# Designing a minibinder against a bacterial zinc ribbon protein

A site that mixes exposed aromatic rings with charged side chains poses a double problem: a binder must cover the greasy surface without leaving the nearby charges stripped of water and partners. Here that site belongs to a bacterial putative zinc ribbon domain-containing protein. All structures and binding outcomes below come from computational prediction, and none was measured.

Target sequence: MGKFDNFCQSCGMPMEKDPGNGGTNTDGSKSQKYCSYCYQEGTFKDSFTRPSEMVAFVKTKLKEMNYGPLKRWFYTSHISQLERWKK

Starting binder, 71 residues: DSDDDFDHDTPAAARAMLKALVAELREEWGPKRIRVSEAEIDRLFDRALAEYGADNLKEVIISVLARIRLQ

Structure prediction before any mutation:
């Protein structure tokens, strides 16, 4: 259970902070793995193919939210290990 | 953008800032992901301080955070 209470497996945000309570699967049900900002109708909303692209995007969003560079780094440093980006 | 968040002149100030940051991270990511105790933070900080030196406190903090993330 703990694994699915954690973070979006695409962008690393806490799932409990997602106002959409998960992205949507193709059948309209809620994803337990991907947030509503990343995932819609069974597909990712971005066209990123590398985790470094997601890291850069998330750091930009965190900076807009006035997060300092240390927090921005920490919240993005695990992205390459998330399920979406695993090989 | 600037790394002014590392504007700490002493190991004691850097250690205190690191502990405050870890507490924020634990609140946001939950205790299952951030399981490190204060004692372990101190041990990791002391190890990194011995490795990088007091002139490189930014590297000390980043090194500890990287180890916490990997755990």
């Amino acid at each position: 259970m703990g694994k699915f209470d954690n973070f979006c497996q695409s962008c690393g945000m806490p799932m409990e902070k997602d106002p959409g309570n998960g992205g949507t699967n193709t059948d309209g049900s809620k994803s337990q793995k991907y947030c509503s900002y990343c995932y819609q109708e069974g597909t990712f909303k971005d066209s990123f193919t590398r985790p470094s692209e997601m890291v850069a995007f998330v750091k930009t969003k965190l900076k807009e939210m006035n997060y300092g560079p240390l927090k921005r780094w920490f919240y993005t440093s695990h992205i390459s290990q998330l399920e979406r980006w695993k090989k | 953008d600037s790394d002014d968040d590392f504007d700490h002149d002493t190991p004691a100030a850097a250690r205190a800032m690191l502990k405050a940051l870890v507490a924020e991270l634990r609140e946001e990511w939950g205790p299952k992901r951030i399981r490190v105790s204060e004692a372990e933070i101190d041990r990791l900080f002391d190890r990194a301080l011995a490795e990088y030196g007091a002139d490189n406190l930014k590297e000390v903090i980043i090194s500890v955070l990287a180890r916490i993330r990997l755990q």

Initially, Met17, Leu21, Leu25 and Trp29 in the binder's first helix cover target Leu70, Lys71, Phe74 and Tyr75, while binder Glu24 and Glu28 pair with that lysine. The third helix reaches target Trp73, Phe74, Ser77 and His78. Each variant is made from, and compared with, the best design so far, called the reference. Mutations always refer to the binder.

## Variant 1

Asp1Trp, Phe6Ile and Leu21Asp together score below the starting design. Binder Phe6 and Leu21 both rest on target Leu70 in the reference, whereas Asp1 only grazes the target. The variant cannot be placed reliably, but a carboxylate at position 21 plausibly suits this nonpolar contact poorly.

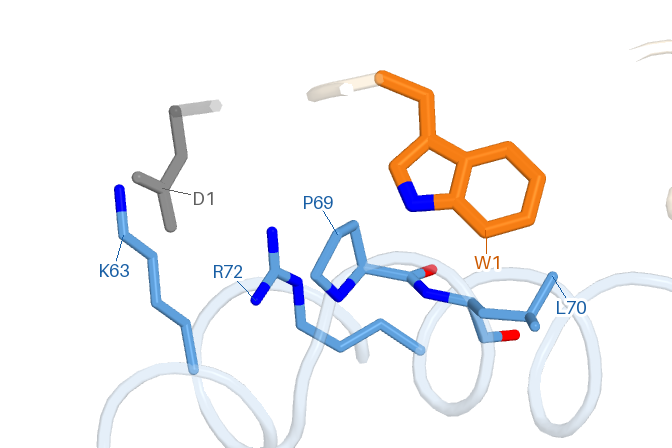
Asp1Trp overlaid on the reference pose near target Lys63, Pro69, Leu70 and Arg72, with the old side chain gray, the new orange and the target blue. Here and below, any dashes link polar atoms that lie close in one sampled model; the discussion ignores those that don't recur across predictions.

## Variant 2

Asp1Gly, Phe6Glu, Lys32Glu and Ala66Val are predicted to be advantageous as a set, and all carry forward. In the third helix, Val66 packs against target Trp73, which alanine hardly reached, and binder Ile68 gains target Phe74. This may outweigh the packing lost at binder positions 6, 61 and 62. The three mutated loop residues make no lasting contact.

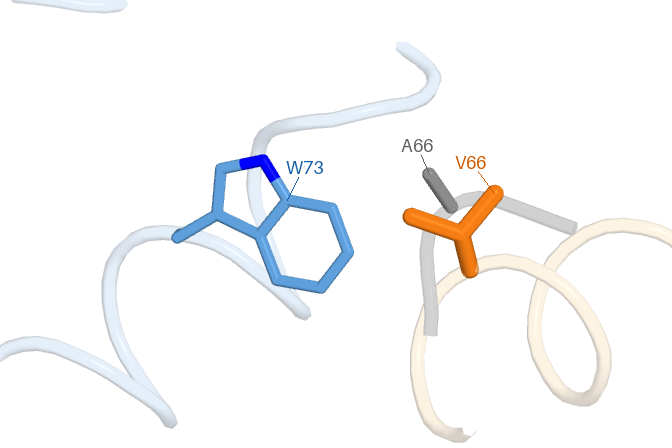
Ala66Val beside target Trp73.

## Variant 3

With Asp5Asn, Glu28Lys and Ile68Met, predicted binding is far worse. Reference Glu28 forms a salt bridge with target Lys71 and a hydrogen bond with target Tyr75. No dependable pose emerges, so repulsion between the two lysines is only a likely explanation.

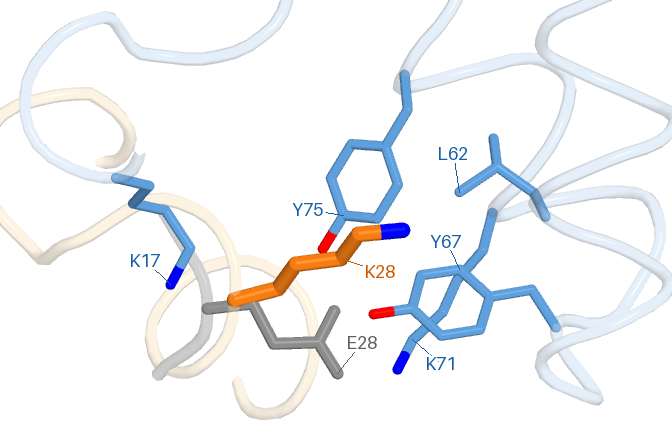
Glu28Lys on the reference pose, near target Lys17, Lys71 and Tyr75.

## Variant 4

Glu27Arg, Trp29Leu, Ala50Lys and Ile62Leu score far below the reference. Of the replaced residues, only Trp29 steadily touches the target, spanning its Phe7, Pro14, Phe74, Tyr75 and His78. Leucine probably cannot cover as much surface as the indole ring, though the variant's placement is uncertain.

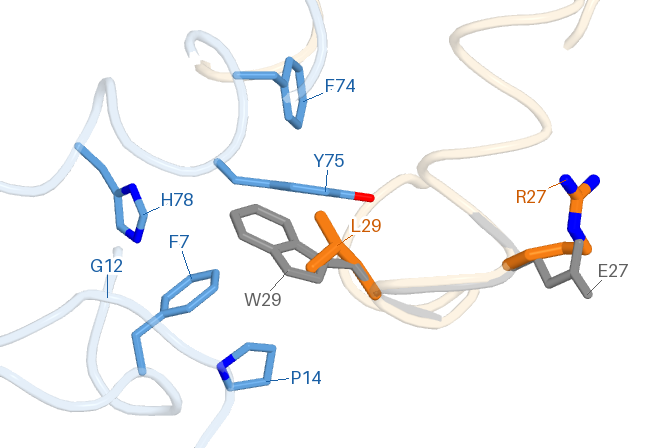
Trp29Leu and Glu27Arg on the reference pose, with target Phe7, Pro14, Phe74 and Tyr75.

## Variant 5

Combining Asp5Met, Leu21Val, Leu25Trp and Glu28Leu is predicted to be very damaging. The complex is poorly defined. Leucine at 28 cannot keep glutamate's polar bonds, and tryptophan at 25 may crowd target Phe74 and Tyr75.

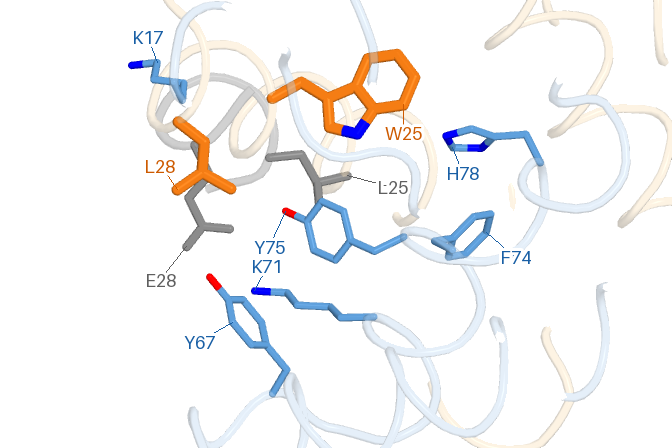
Glu28Leu and Leu25Trp with target Lys71, Phe74 and Tyr75.

## Variant 6

Asp3Glu, Trp29Leu and Arg69Ile give much worse predicted binding, with no convincing pose. The broad ring at 29 is again removed, now along with Arg69's hydrogen bonds to target Ser77, His78 and the Phe74 backbone. The effects cannot be separated.

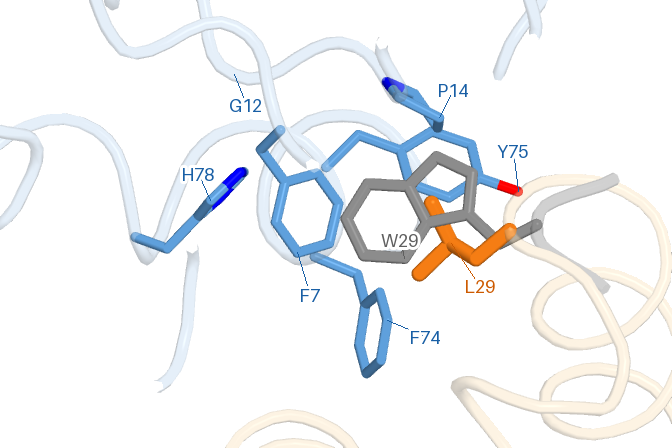
Trp29Leu overlaid on the reference pose, facing target Phe7, Phe74 and His78.

## Variant 7

The variant with Trp29Phe, Glu59Gln and Arg69Ile also scores far below the reference, and its docking is unresolved. Binder Glu59 has no stable target contact to lose. Keeping a smaller aromatic ring at 29 is apparently insufficient in this combination.

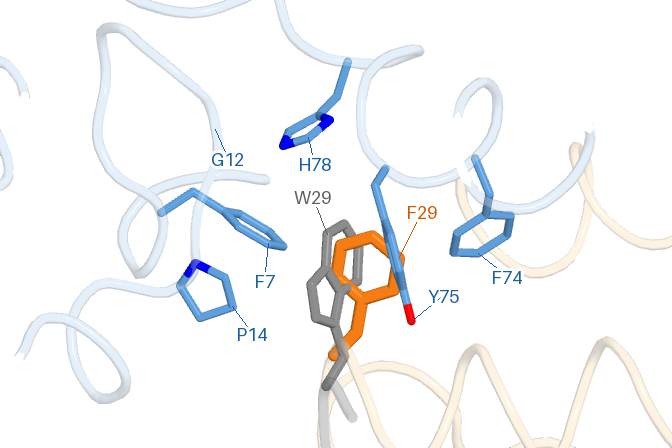
Trp29Phe on the reference pose, among target Phe7, Pro14, Phe74 and Tyr75.

## Variant 8

Leu21Phe, Leu65Pro and Leu70Val are predicted to be severely damaging. In the reference, Leu65 lies against target Trp73 and Phe74. Proline could distort the third helix, and phenylalanine at 21 could crowd the interface, but there is no trustworthy pose to check either idea.

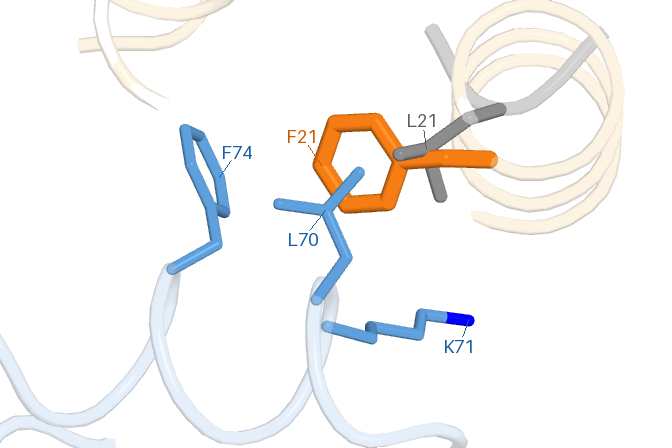
Leu21Phe with target Leu70, Lys71 and Phe74.

## Variant 9

Predicted binding is far worse with Asp3Glu, Arg33Tyr and Leu65Tyr. Reference loop residue Arg33 pairs with target Glu16 and hydrogen-bonds to the backbone of target Asn6. Tyrosine there removes the charge, and a ring at 65 may be too bulky, although the new geometry is uncertain.

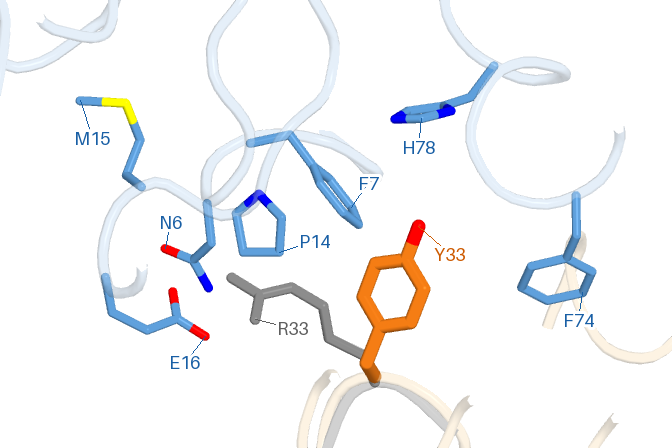
Arg33Tyr on the reference pose, beside target Asn6, Phe7, Pro14 and Glu16.

## Variant 10

Leu25Met, Ile61Val and Arg69Asn score far below the reference and yield no reliable complex. Asparagine is probably too short to reproduce arginine's contacts, while flexible methionine may fit target Phe74 and Tyr75 less snugly than leucine.

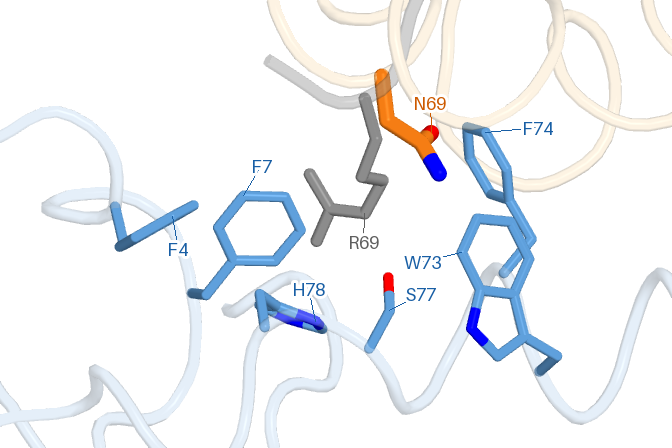
Arg69Asn on the reference pose, near target Phe74, Ser77 and His78.

## Variant 11

Together, Asp3Pro, Asp5Glu and Arg33Glu are predicted to be highly damaging. The binder finds no clear placement. In the reference arrangement, Glu33 would face target Glu16, presumably turning attraction into repulsion.

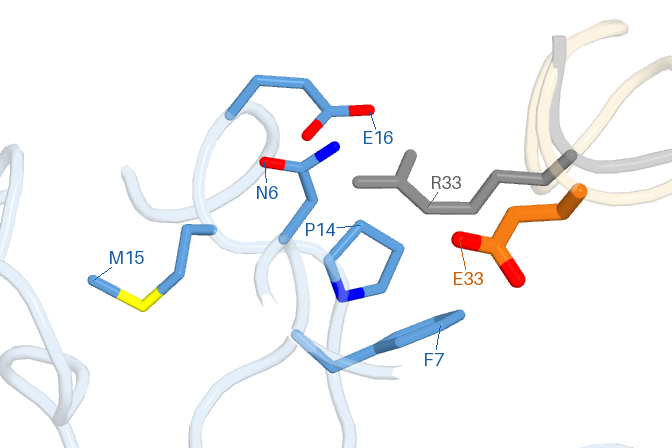
Arg33Glu overlaid on the reference pose, with target Asn6, Phe7 and Glu16.

## Variant 12

Glu6Phe, Leu65Gly and Arg69Ile score far above the reference, and all are kept. The binder shifts: restored Phe6 meets target Trp73, Gly65 only brushes target Phe74, and Ile69 packs against target Phe74 and Tyr75. Binder Met17 and Leu21 gain target Trp73 and Phe74 respectively, while binder Glu24 loses its salt bridge.

Removing the side chain at 65 may let the helices settle differently around the target's rings. Arg69Ile also appears in two low-scoring variants, both lacking Trp29, so any benefit from it seems to depend on context.

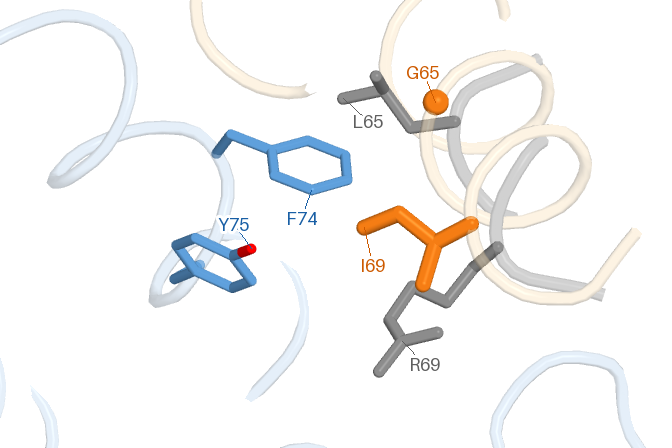
Arg69Ile and Leu65Gly by target Phe74 and Tyr75, with the old binder overlaid on the new pose.

## Variant 13

With Phe6Glu, Glu24Trp and Lys58Ser, the design is predicted to bind far worse. It adopts a different pose, where Trp24 reaches target Tyr67, Lys71 and Tyr75, but positions 6 and 58 both release target Trp73. Since Phe6Glu accompanied an earlier improvement, any cost from it here probably reflects the shifted interface.

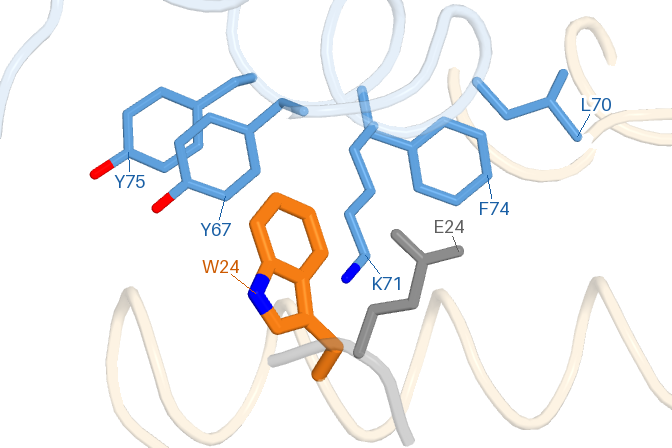
Glu24Trp among target Tyr67, Lys71 and Tyr75.

## Variant 14

Trp29Asp, Ile62Trp and Ile69Trp score far below the reference. Both new tryptophans pack widely on the target's aromatic rings, and Asp29 pairs with target Lys17, so the contacts alone do not explain the drop. Losing Trp29's packing on target Pro14 and its hydrogen bond to target Tyr75 may contribute.

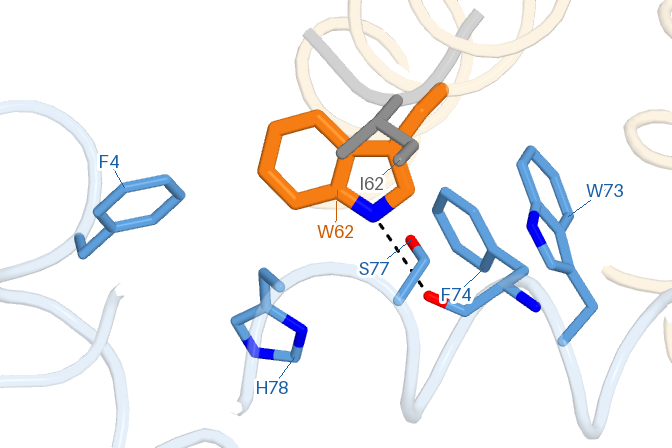
Ile62Trp with target Phe4, Trp73, Phe74, Ser77 and His78.

## Variant 15

Phe6Ala, Glu24Gln and Ile61Arg are predicted to be strongly damaging, leaving the pose undetermined. Reference Phe6 and Ile61 both contact target Trp73. Shrinking one and charging the other likely spoils the nonpolar surroundings of that ring.

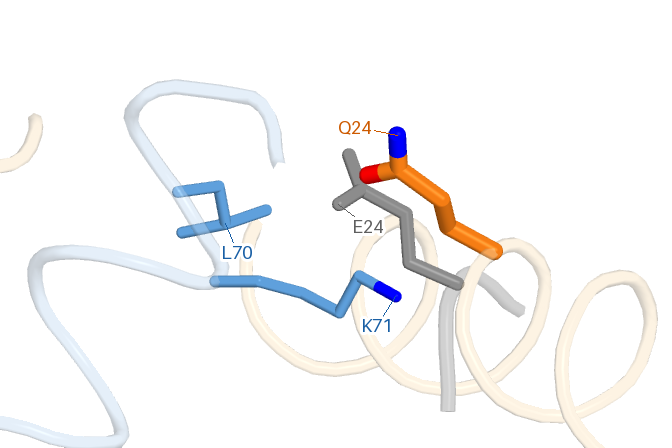
Glu24Gln on the reference pose, next to target Leu70 and Lys71.

## Variant 16

Much worse binding is predicted for Trp29Glu, Arg33Asp and Val66Trp. Trp66 touches more of the target than valine does, but Glu29 hardly reaches it, and Asp33 loses the salt bridge to target Glu16. Placing new acids near that glutamate is plausibly unfavorable.

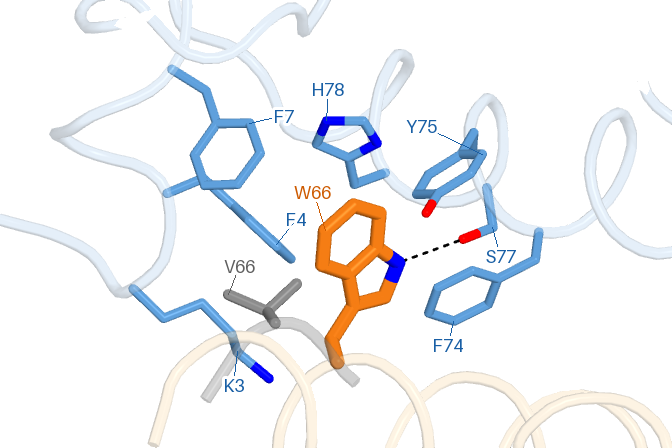
Val66Trp amid target Phe4, Phe7, Phe74, Tyr75 and His78.

## Variant 17

Glu32Lys, Arg67Asp and Leu70Asn score above the reference and carry forward. Near the end of the third helix, Asp67 forms a salt bridge with target Lys3, where arginine had no steady partner. Asn70 trades leucine's packing for hydrogen bonds to target Asn6 and the Lys3 backbone. Binder Lys32 stays out of contact, so these polar pairings are the likelier source of the gain.

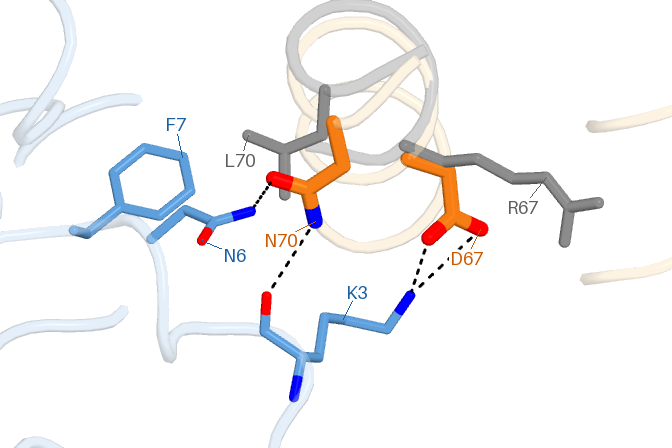
Leu70Asn and Arg67Asp with target Lys3, Asn6 and Phe7.

## Variant 18

The set Arg33Met, Asp67Gln and Ile69Tyr is predicted to be very damaging. The pose shifts, and the neutral residues at 33 and 67 lose the salt bridges to target Glu16 and Lys3. Tyr69 adds hydrogen bonds, including to target Ser77, which apparently fail to compensate.

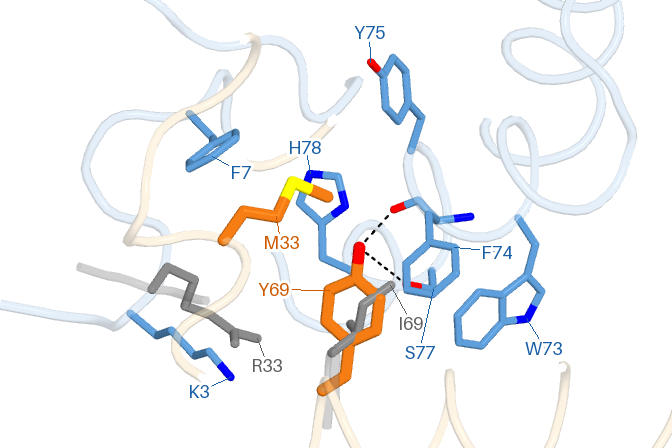
Ile69Tyr and Arg33Met near target Lys3, Phe7, Phe74 and Ser77, with the old binder overlaid on the new pose.

## Variant 19

Ser2Asn, Leu21Tyr, Tyr52Trp and Asp67Glu score far below the reference, without a credible pose. Tyrosine may be too large and polar for Leu21's place against target Leu70 and Phe74. Glutamate keeps the charge at 67, but its extra length could alter the pairing with target Lys3.

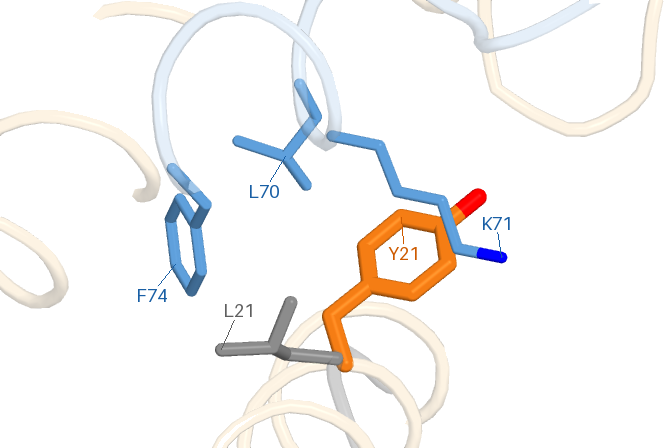
Leu21Tyr beside target Leu70, Lys71 and Phe74.

## What the target wants from a binder

Variant 17 is the best overall, scoring far above the start with a confidently modelled interface. Its net mutations are Asp1Gly, Leu65Gly, Ala66Val, Arg67Asp, Arg69Ile and Leu70Asn.

Final sequence: GSDDDFDHDTPAAARAMLKALVAELREEWGPKRIRVSEAEIDRLFDRALAEYGADNLKEVIISVGVDIINQ

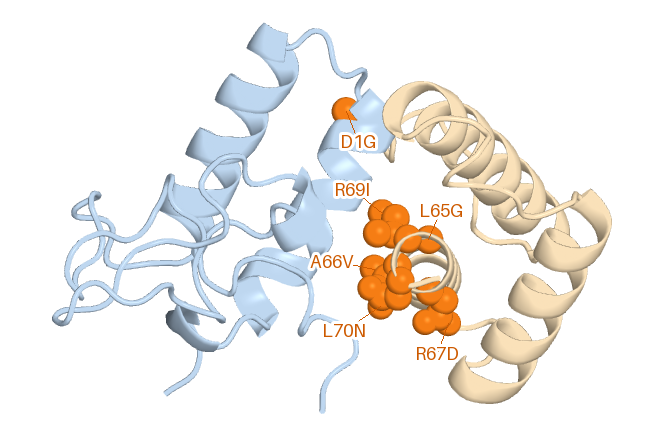
The final complex, with the target pale blue, the binder pale orange and side chains that differ from the start as orange spheres.

The predictions favor a core of medium-sized nonpolar side chains. Binder Met17, Leu21, Leu25, Ile61, Ile62, Val66 and Ile69 cover target Leu70, Trp73, Phe74, Tyr75, Phe4 and Phe7. Tryptophan at binder position 29 extends this surface to target Pro14, and glycine at 65 may leave room for the fit.

Around the core, they favor matched polar partners: binder Glu28 for target Lys17, Lys71, Tyr67 and Tyr75, binder Arg33 for target Glu16, and binder Asp67 and Asn70 for the target's Lys3 and Asn6 loop.

They disfavor replacing Leu21 or Trp29, removing or reversing the paired charges, and putting large rings into the third helix, even when those add contacts. Because every variant combines mutations, each preference for a single position remains an inference.